# Fitting an antibody to an acidic patch on an ArsR/SmtB regulator

A patch rich in glutamates is awkward to bind, because every carboxylate pulled out of water needs a new polar partner. This site, on a bacterial ArsR/SmtB family metalloregulator, combined such a patch with exposed backbone groups and aromatic side chains.

Target sequence: MTPDIFKLHASFCGIFSSDIRLHIMWLLAEEEKTVTELANALNITVANVSQHLSIMRSLGAVSSRREGRVIYYHIANQKFYQGAQLIREGLLEEMEKRLNAVHLEQKITEDETEVEHEQKEILAD

Starting antibody Fv: VH: QVQLQESGPGLVKPSQTLSLTCTVSGGDISSRGYYWSWIRQPPGKGLEWIGVIYNPDNINYSPSLKSRVSISWDTSKNQFSLKLSSVTPADTAVYYCARFGRSSKGQYQQYWGQGTMVTVSS VL: QSALTQPPSVSGTPGQSVTISCAGANNILGKFYLLSWYQQLPGTAPKLMIYKINERPSGIPDRFSGSKSGNTASLTISGLQAEDEADYYCASKGPLGGKVFGTGTKLTVL

Folding the sequences together gives this model.
Amino acid sequence: MTPDIFKLHASFCGIFSSDIRLHIMWLLAEEEKTVTELANALNITVANVSQHLSIMRSLGAVSSRREGRVIYYHIANQKFYQGAQLIREGLLEEMEKRLNAVHLEQKITEDETEVEHEQKEILAD
Amino acid sequence: QVQLQESGPGLVKPSQTLSLTCTVSGGDISSRGYYWSWIRQPPGKGLEWIGVIYNPDNINYSPSLKSRVSISWDTSKNQFSLKLSSVTPADTAVYYCARFGRSSKGQYQQYWGQGTMVTVSS
Amino acid sequence: QSALTQPPSVSGTPGQSVTISCAGANNILGKFYLLSWYQQLPGTAPKLMIYKINERPSGIPDRFSGSKSGNTASLTISGLQAEDEADYYCASKGPLGGKVFGTGTKLTVL
Repeated sequence: MTPDIFKLHASFCGIFSSDIRLHIMWLLAEEEKTVTELANALNITVANVSQHLSIMRSLGAVSSRREGRVIYYHIANQKFYQGAQLIREGLLEEMEKRLNAVHLEQKITEDETEVEHEQKEILAD
Repeated sequence: QVQLQESGPGLVKPSQTLSLTCTVSGGDISSRGYYWSWIRQPPGKGLEWIGVIYNPDNINYSPSLKSRVSISWDTSKNQFSLKLSSVTPADTAVYYCARFGRSSKGQYQQYWGQGTMVTVSS
Repeated sequence: QSALTQPPSVSGTPGQSVTISCAGANNILGKFYLLSWYQQLPGTAPKLMIYKINERPSGIPDRFSGSKSGNTASLTISGLQAEDEADYYCASKGPLGGKVFGTGTKLTVL
């Protein structure tokens, strides 16, 4: 049976549904890290990080290497981080657009108030 | 002890491709966990990072050079290489290869080549 | 990425302390703990002196120290010696193995 690429892709993108897994991705983009280093950086338990890493590893998002008795994790393919970065970039741009729209609406209201005050002053003369 | 040595032509004509190889001894380039890097320094100027290979799926380039640069490795020869296309005199520099990352004892030790001067001139 | 700005030159006399600044350490990485300092003697490759803002690799004298305050990282060299005359670069580690080097500082020992 040939895998459905859309189902495969959607399953992989489940990584991005967790703020912890996104944080792990950003931390690993800085440098490879152990489970303990990730747990300390995220201020959560080693068991919790291990569960998230297990999910990410099973989906092929991270890989590991062993050095002695220590295991270091890294991003399996830089395109996974680069793609997540583009998504965040788009999100922030759309948020900025909404903030600017709110600011413009406030300025329009302020201008309308000033015109009403000026018209009142003219008529009183 | 890990040692890195740059090799390649010292003189390249404008518009040609600059091609350098870094030969690694005392260590295995296929050892994961290391950033095999290229850095350059124009005469009398500062250091400029060019790019890095961590493995074939994790290659990253300086944004200013990305359109002209490629980095690859040959694990059978224990080497990694830099190609910079369409060179101009502005690409004249000492080119360094380097290994960044953690040592086997977890310390941040780095190994740099001695550097090789590449002049871009007619 | 943001440039890391260093003074073009600093000077001191033997035995004094000098400090070299690196402004803009909150670049695209946003964190000082990835910042390093390099010493480059004339005609040689750079040598790592400080990493993670204030940690020394094995073999680096304790008269070399790093610190941060706000968006500025600093390298301090105490007990200045003639052999410390060199160029010094800060560097920030970018994502996926990227690096941004500072503008460089020439240290002269008078």

The structures were computed, and each effect described here came from a model's rating of the interface, with nothing measured. Numbering runs sequentially along each chain. Binder residues carry a VH or VL label, and unlabelled residues are the target's.

## The loops around target E32 and H74

The first mutant paired VH G33W with VL P95V. The glycine had grazed E32 and R65, while the proline rested on A29 and Y81. The change seemed to hurt predicted binding badly. No reliable pose emerged, so crowding by tryptophan and loss of proline packing were both only possibilities.

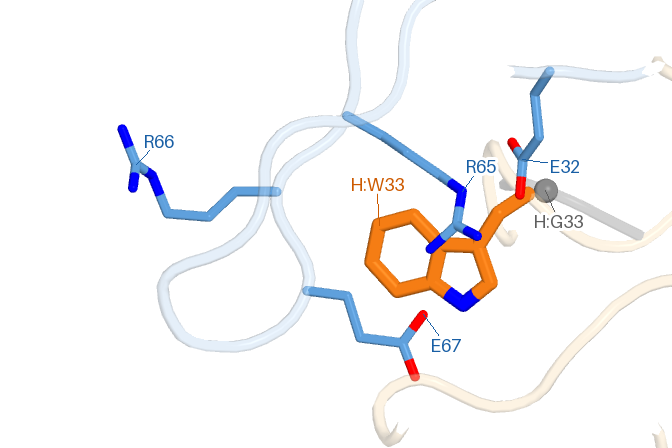
VH G33W overlaid on the earlier pose near target E32, R65 and E67, with the old side chain gray, the new one orange and target residues blue. The close-ups each come from a single predicted structure, whose polar contacts are dashed; the description keeps to bonds found in a majority of the models.

Next came VH S103T and VL F32W. The serine had brushed E67, and the phenylalanine had no consistent partner. By the model's reckoning, this mutant bound about as well as the starting design, which was retained. Neither new side chain engaged the target steadily. The VH Y54 hydrogen bond to H74 and some packing on N77 disappeared, apparently at little cost.

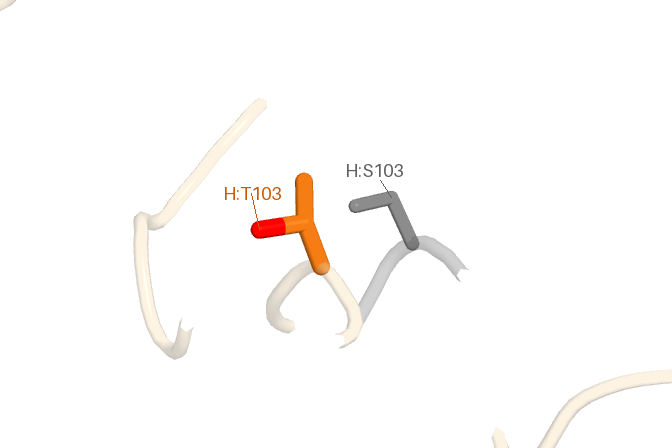
VH S103T, with no target residue near enough to draw.

VH Y54V and VH I59L replaced a tyrosine that lay on H74 and hydrogen-bonded to it and E32, and an isoleucine whose backbone bonded to Q78. Grafting them onto the starting design loosened its predicted grip. The pose was uncertain, but valine lacks both ring and hydroxyl, a plausible cause.

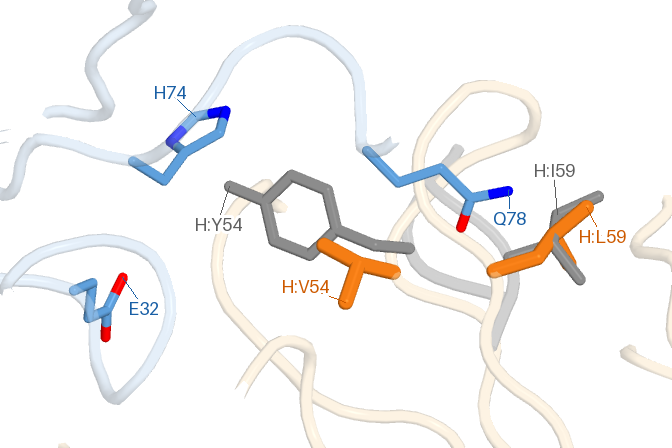
VH Y54V and VH I59L beside target E32, H74 and Q78.

VH Y54M replaced the same tyrosine, alongside VL G94Y and VL L96E. The glycine had skimmed A29 and E30. The leucine had nestled among A29, Q78, Y81 and Q82, with a backbone hydrogen bond to A29. In the computational screen, the trio was predicted to weaken binding greatly. The model could not place the antibody confidently. Lost tyrosine hydrogen bonds or a charge in the leucine's niche may have contributed.

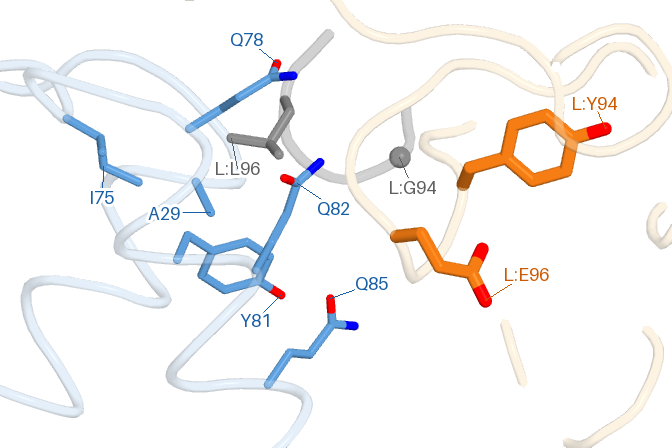
VL L96E and VL G94Y overlaid on the earlier pose near target A29, Q78, Y81 and Q82.

VH N55A removed a faint contact with H74 and came with VH I59L, again at the backbone link to Q78. Predicted binding suffered, and no dependable pose showed why. The leucine swap had now featured in two losses, though never alone.

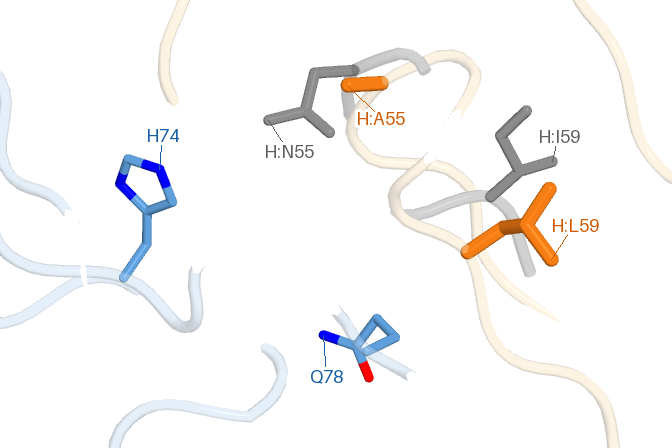
VH I59L and VH N55A with target H74 and Q78.

## The glutamate cluster and its flanks

Another mutant combined VH R102H, VH S104Y and VL K52N. The arginine had formed salt bridges with E31 and E37 and leaned on Y72. The serine had met E67 through packing and a backbone hydrogen bond, while the lysine had no steady contact. The change seemed to hurt severely in the model. No pose was trustworthy, but a shorter, mostly neutral histidine would be unlikely to bridge both glutamates.

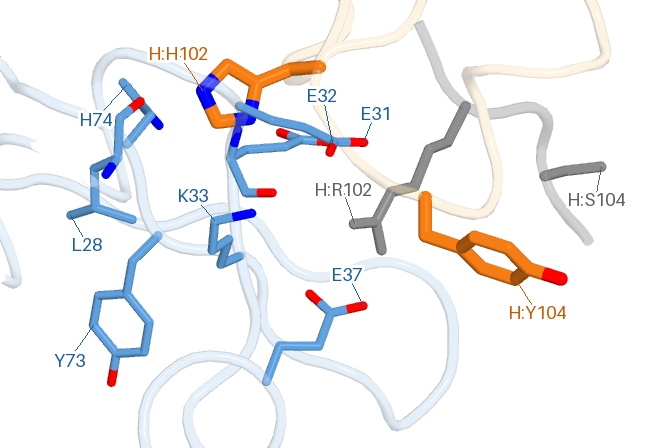
VH R102H and VH S104Y overlaid on the earlier pose near target E31, E32, K33 and E37.

VH G33N, VH Y54W and VL L34V altered the glycine beside E32 and R65, the tyrosine on H74, and a leucine against E30. By the model's reckoning, this was a far weaker binder than the starting design. Its placement was unresolved. Tryptophan may have been unable to mimic the tyrosine hydroxyl, though the glycine swap was equally suspect.

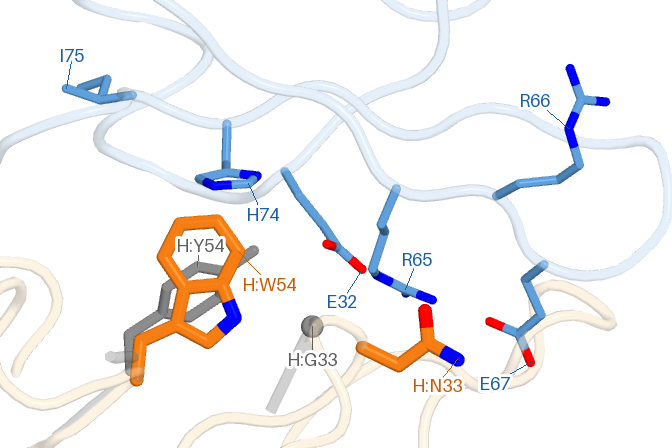
VH Y54W and VH G33N overlaid on the earlier pose near target E32, R65 and H74.

VH R32K, VH G33L and VH D57E came together. The arginine had lain against R65 with a backbone hydrogen bond, next to the glycine. The aspartate had rested on N77 and paired backbones with Q78. Adding these swaps sharply loosened the modelled grip and left no convincing pose. Two were conservative, which cast suspicion on the bulk added at the glycine.

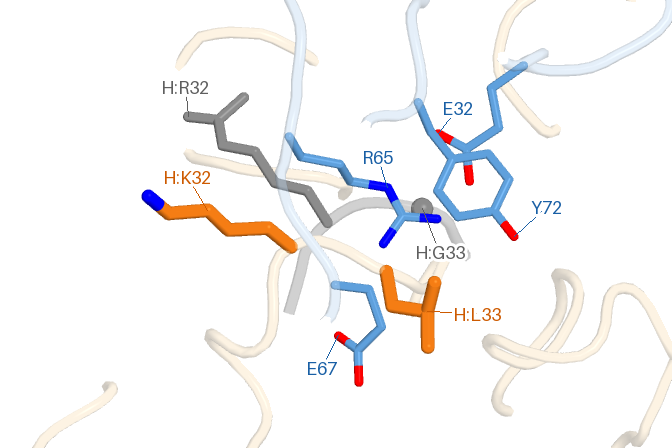
VH G33L and VH R32K with target E32, R65, E67 and Y72.

VH N60D and VL K52R changed an asparagine that just reached Q78 and a lysine without a regular partner. The pair was predicted to weaken binding greatly. The pose was uncertain, and the sparse original contacts did not explain the loss.

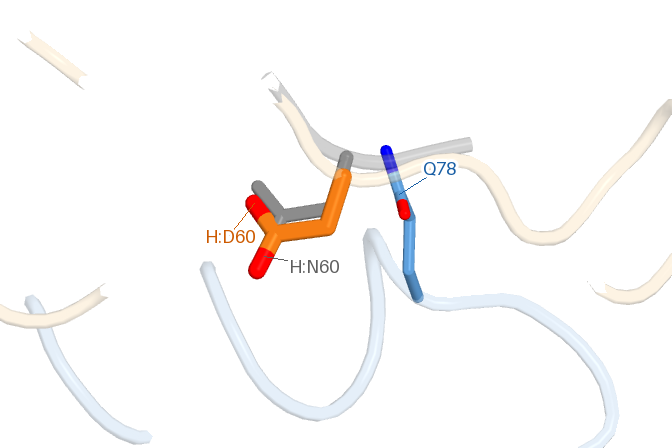
VH N60D overlaid on the earlier pose beside target Q78.

## The VL loops facing target E30 and E31

VH S103T returned with VL L34R and VL G97Y. The serine had brushed E67, the leucine had sat against E30, and the glycine had made no steady contact. Predicted binding improved, and this became the best design so far.

VL R34 formed a salt bridge with E31, despite lying near the positive K33, and both it and VL Y97 packed against that glutamate. VH T103 only grazed E67 and Y72. Since the threonine had appeared in a neutral mutant, the VL swaps were the likelier contributors, perhaps by enclosing E31 while offsetting its charge.

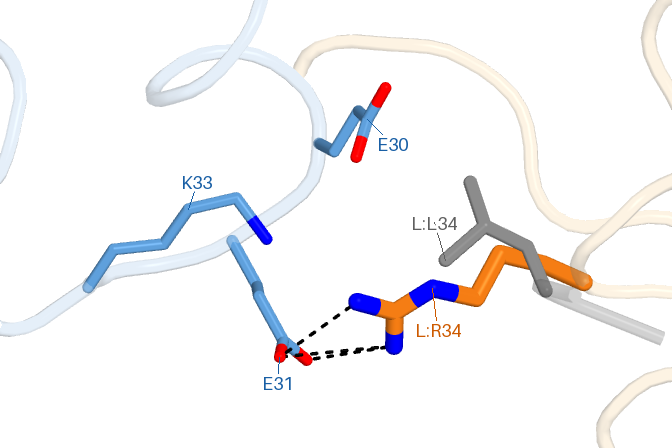
VL L34R with target E30, E31 and K33.

On that background came VH N58R, VL Y33W and VL Y97I. The asparagine had hydrogen-bonded to the backbone of I75, A76 and Q78. VL Y33 had packed and hydrogen-bonded with E30, and VL Y97 had covered E31. The change seemed to hurt predicted binding heavily, leaving no reliable pose. Arginine would probably struggle to reproduce a short amide's fit against backbone, although the other swaps could also have mattered.

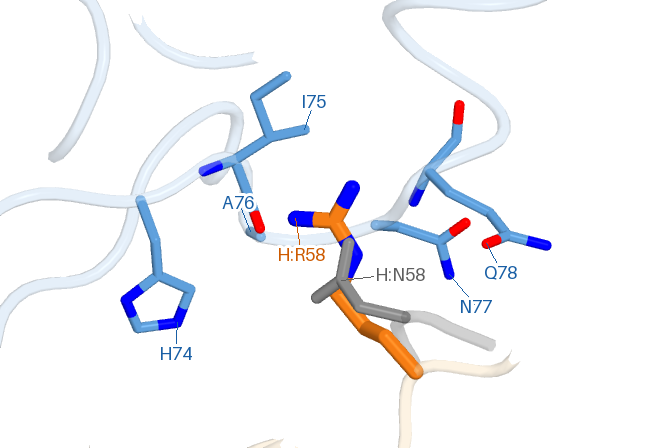
VH N58R overlaid on the earlier pose near target I75, A76, N77 and Q78.

VL I28D and VL Y33D replaced an isoleucine with no steady contact and the tyrosine on E30. By the model's reckoning, this mutant bound more strongly than the best design so far, and both swaps were kept.

Neither aspartate held the target consistently. Elsewhere, VH Y35 gained packing on E31 and a hydrogen bond to the E32 backbone, while VL R34 stopped packing on E31 and VL K93 lost a bond to the E30 backbone. The benefit may have come indirectly, through a resettling of the interface.

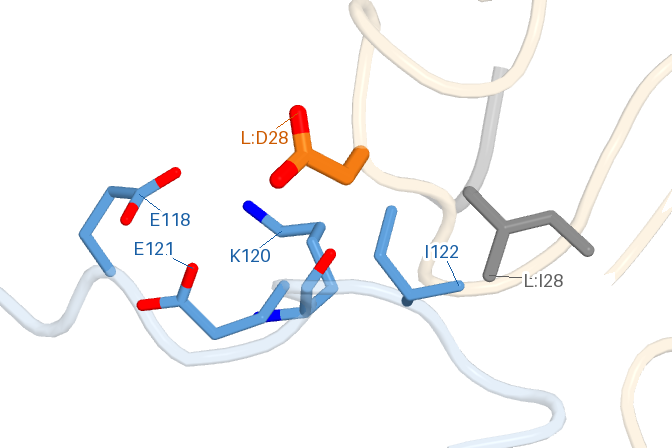
VL I28D, with the old binder overlaid on the new pose, near target E118, K120, E121 and I122.

## The VH loops from target R65 to Q78

VH R32G and VL I53V followed. By then the arginine only grazed R65, and the isoleucine had no stable partner. Grafting them onto the best design so far improved its predicted grip, so both were carried forward. The glycine still skimmed R65 and the valine made no steady contact, leaving the gain unexplained by contacts. Removing a positive charge near R65 might have helped.

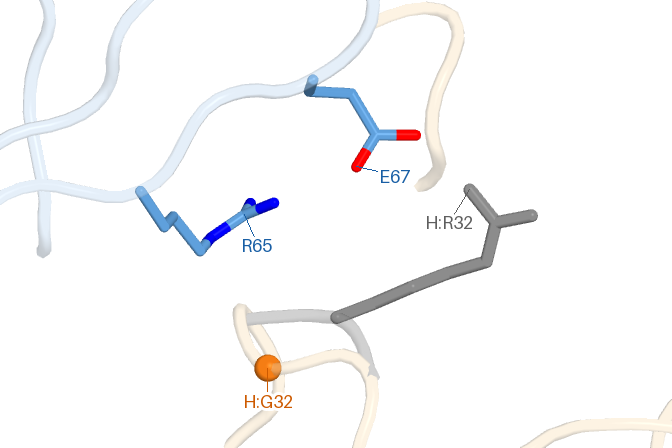
VH R32G with target R65 and E67.

The next mutant carried VH D57R, VH I59T and VH T103I. The aspartate had rested on N77, both it and the isoleucine had backbone bonds to Q78, and the threonine had no lasting contact. In the screen, these swaps were predicted to weaken binding greatly.

VH R57 lost hold of the target, while VH T59 kept its bond. VH I103 and VH S104 gained hydrogen bonds to E31, but VH Y35 lost its contacts and VH Y54 its bond to E32. The new bonds apparently could not repay those losses.

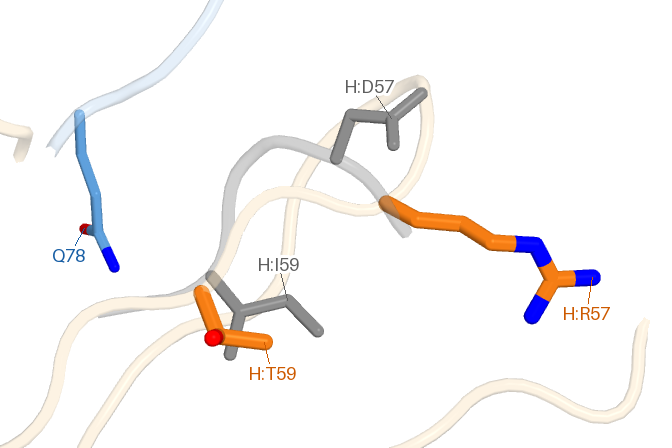
VH D57R and VH I59T beside target Q78, with the old binder overlaid on the new pose.

VH N60L and VH R102N changed the asparagine near Q78 and the arginine that bridged E31 and E37, bonded to the E32 backbone and leaned on Y72. Predicted binding suffered badly. VH L60 merely brushed Q82, and VH N102 packed on E31 without either salt bridge. VH K105 found E32 and E67, though close to the positive R65, while VH Y35 and VH Y108 lost hydrogen bonds. Positive charge elsewhere seemed a poor substitute for the arginine.

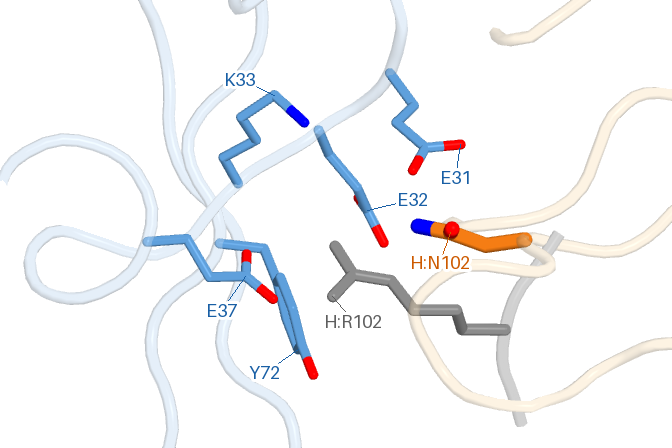
VH R102N with target E31, E32, E37 and Y72.

VH S31A and VH G33N altered two residues lightly touching R65, the glycine also reaching E32. The change seemed to hurt greatly in the model. The alanine still grazed R65, the asparagine packed against it, and VH Y54 gained packing on E32, but VL Y97 left E31. A side chain in place of the glycine may have shifted the antibody's seating.

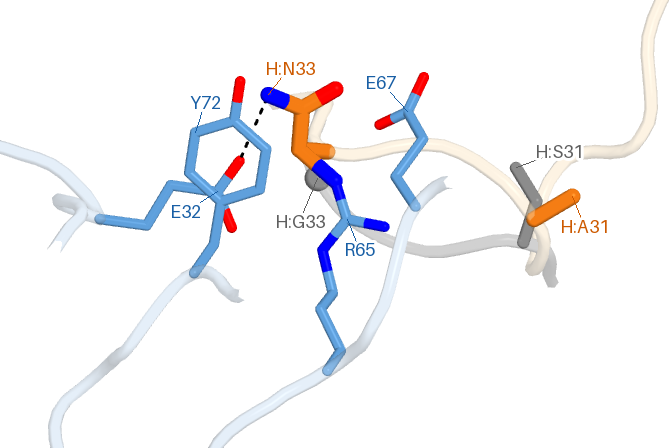
VH G33N and VH S31A with target E32, R65, E67 and Y72.

## The VL CDR3 loop

VL G94L and VL G98R replaced two glycines that had no steady target contact. By the model's reckoning, this mutant bound more weakly than the best design so far. Neither new residue engaged the target, although VH G33, VH Y34 and VH N60 gained hydrogen bonds to R65, E67 and Q78, respectively. Those contacts did not explain the loss, which may have reflected a change in loop shape.

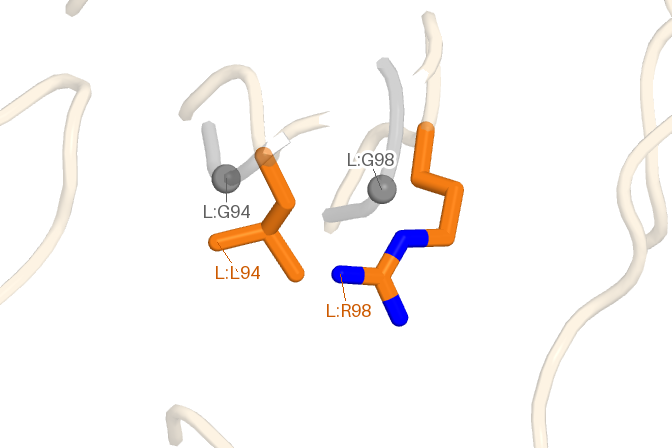
VL G94L and VL G98R, with no target residue near enough to draw.

## The interface as a whole

The best design overall carried VH R32G and S103T, plus VL I28D, Y33D, L34R, I53V and G97Y. It was predicted to bind far better than the start, with moderate confidence in the modelled interface.

Final sequence: VH: QVQLQESGPGLVKPSQTLSLTCTVSGGDISSGGYYWSWIRQPPGKGLEWIGVIYNPDNINYSPSLKSRVSISWDTSKNQFSLKLSSVTPADTAVYYCARFGRTSKGQYQQYWGQGTMVTVSS VL: QSALTQPPSVSGTPGQSVTISCAGANNDLGKFDRLSWYQQLPGTAPKLMIYKVNERPSGIPDRFSGSKSGNTASLTISGLQAEDEADYYCASKGPLYGKVFGTGTKLTVL

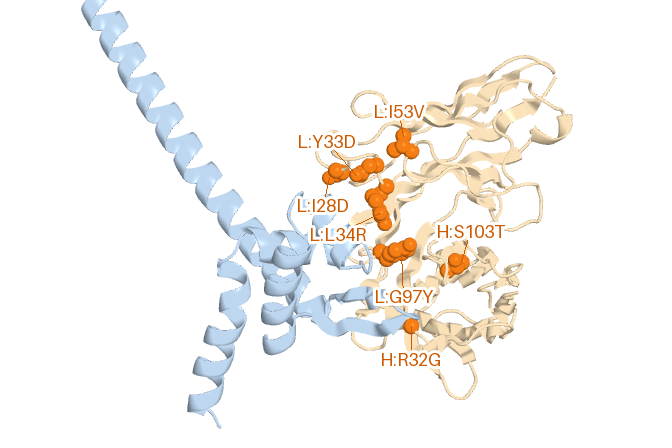
The whole final complex, with the target pale blue, the binder pale orange and side chains that differ from the start as orange spheres.

The predictions favored surrounding E31 with well-placed positive charges and tyrosines. VH R102 bridged E31 and E37, VL K93 supplied another salt bridge to E31, and VH Y35, VH Y108 and VL Y97 packed around it. VL R34 was a less certain asset, since its salt bridge was gone in the final model while it remained near K33.

Beyond that cluster, they favored tyrosine at VH 54 for E32 and H74, and the short polar VH D57 and VH N58, followed by VH I59, for hydrogen bonds along I75 to Q78. The nonpolar VL P95 and VL L96 suited the helical surface around Y81.

The predictions argued against adding a side chain at VH G33, enlarging VL G94, charging VL L96, or replacing VH Y54, VH R102 or the stretch from VH D57 to VH N60. Every mutant combined swaps, so these preferences remained inferences, best supported where different mutants at the same position agreed.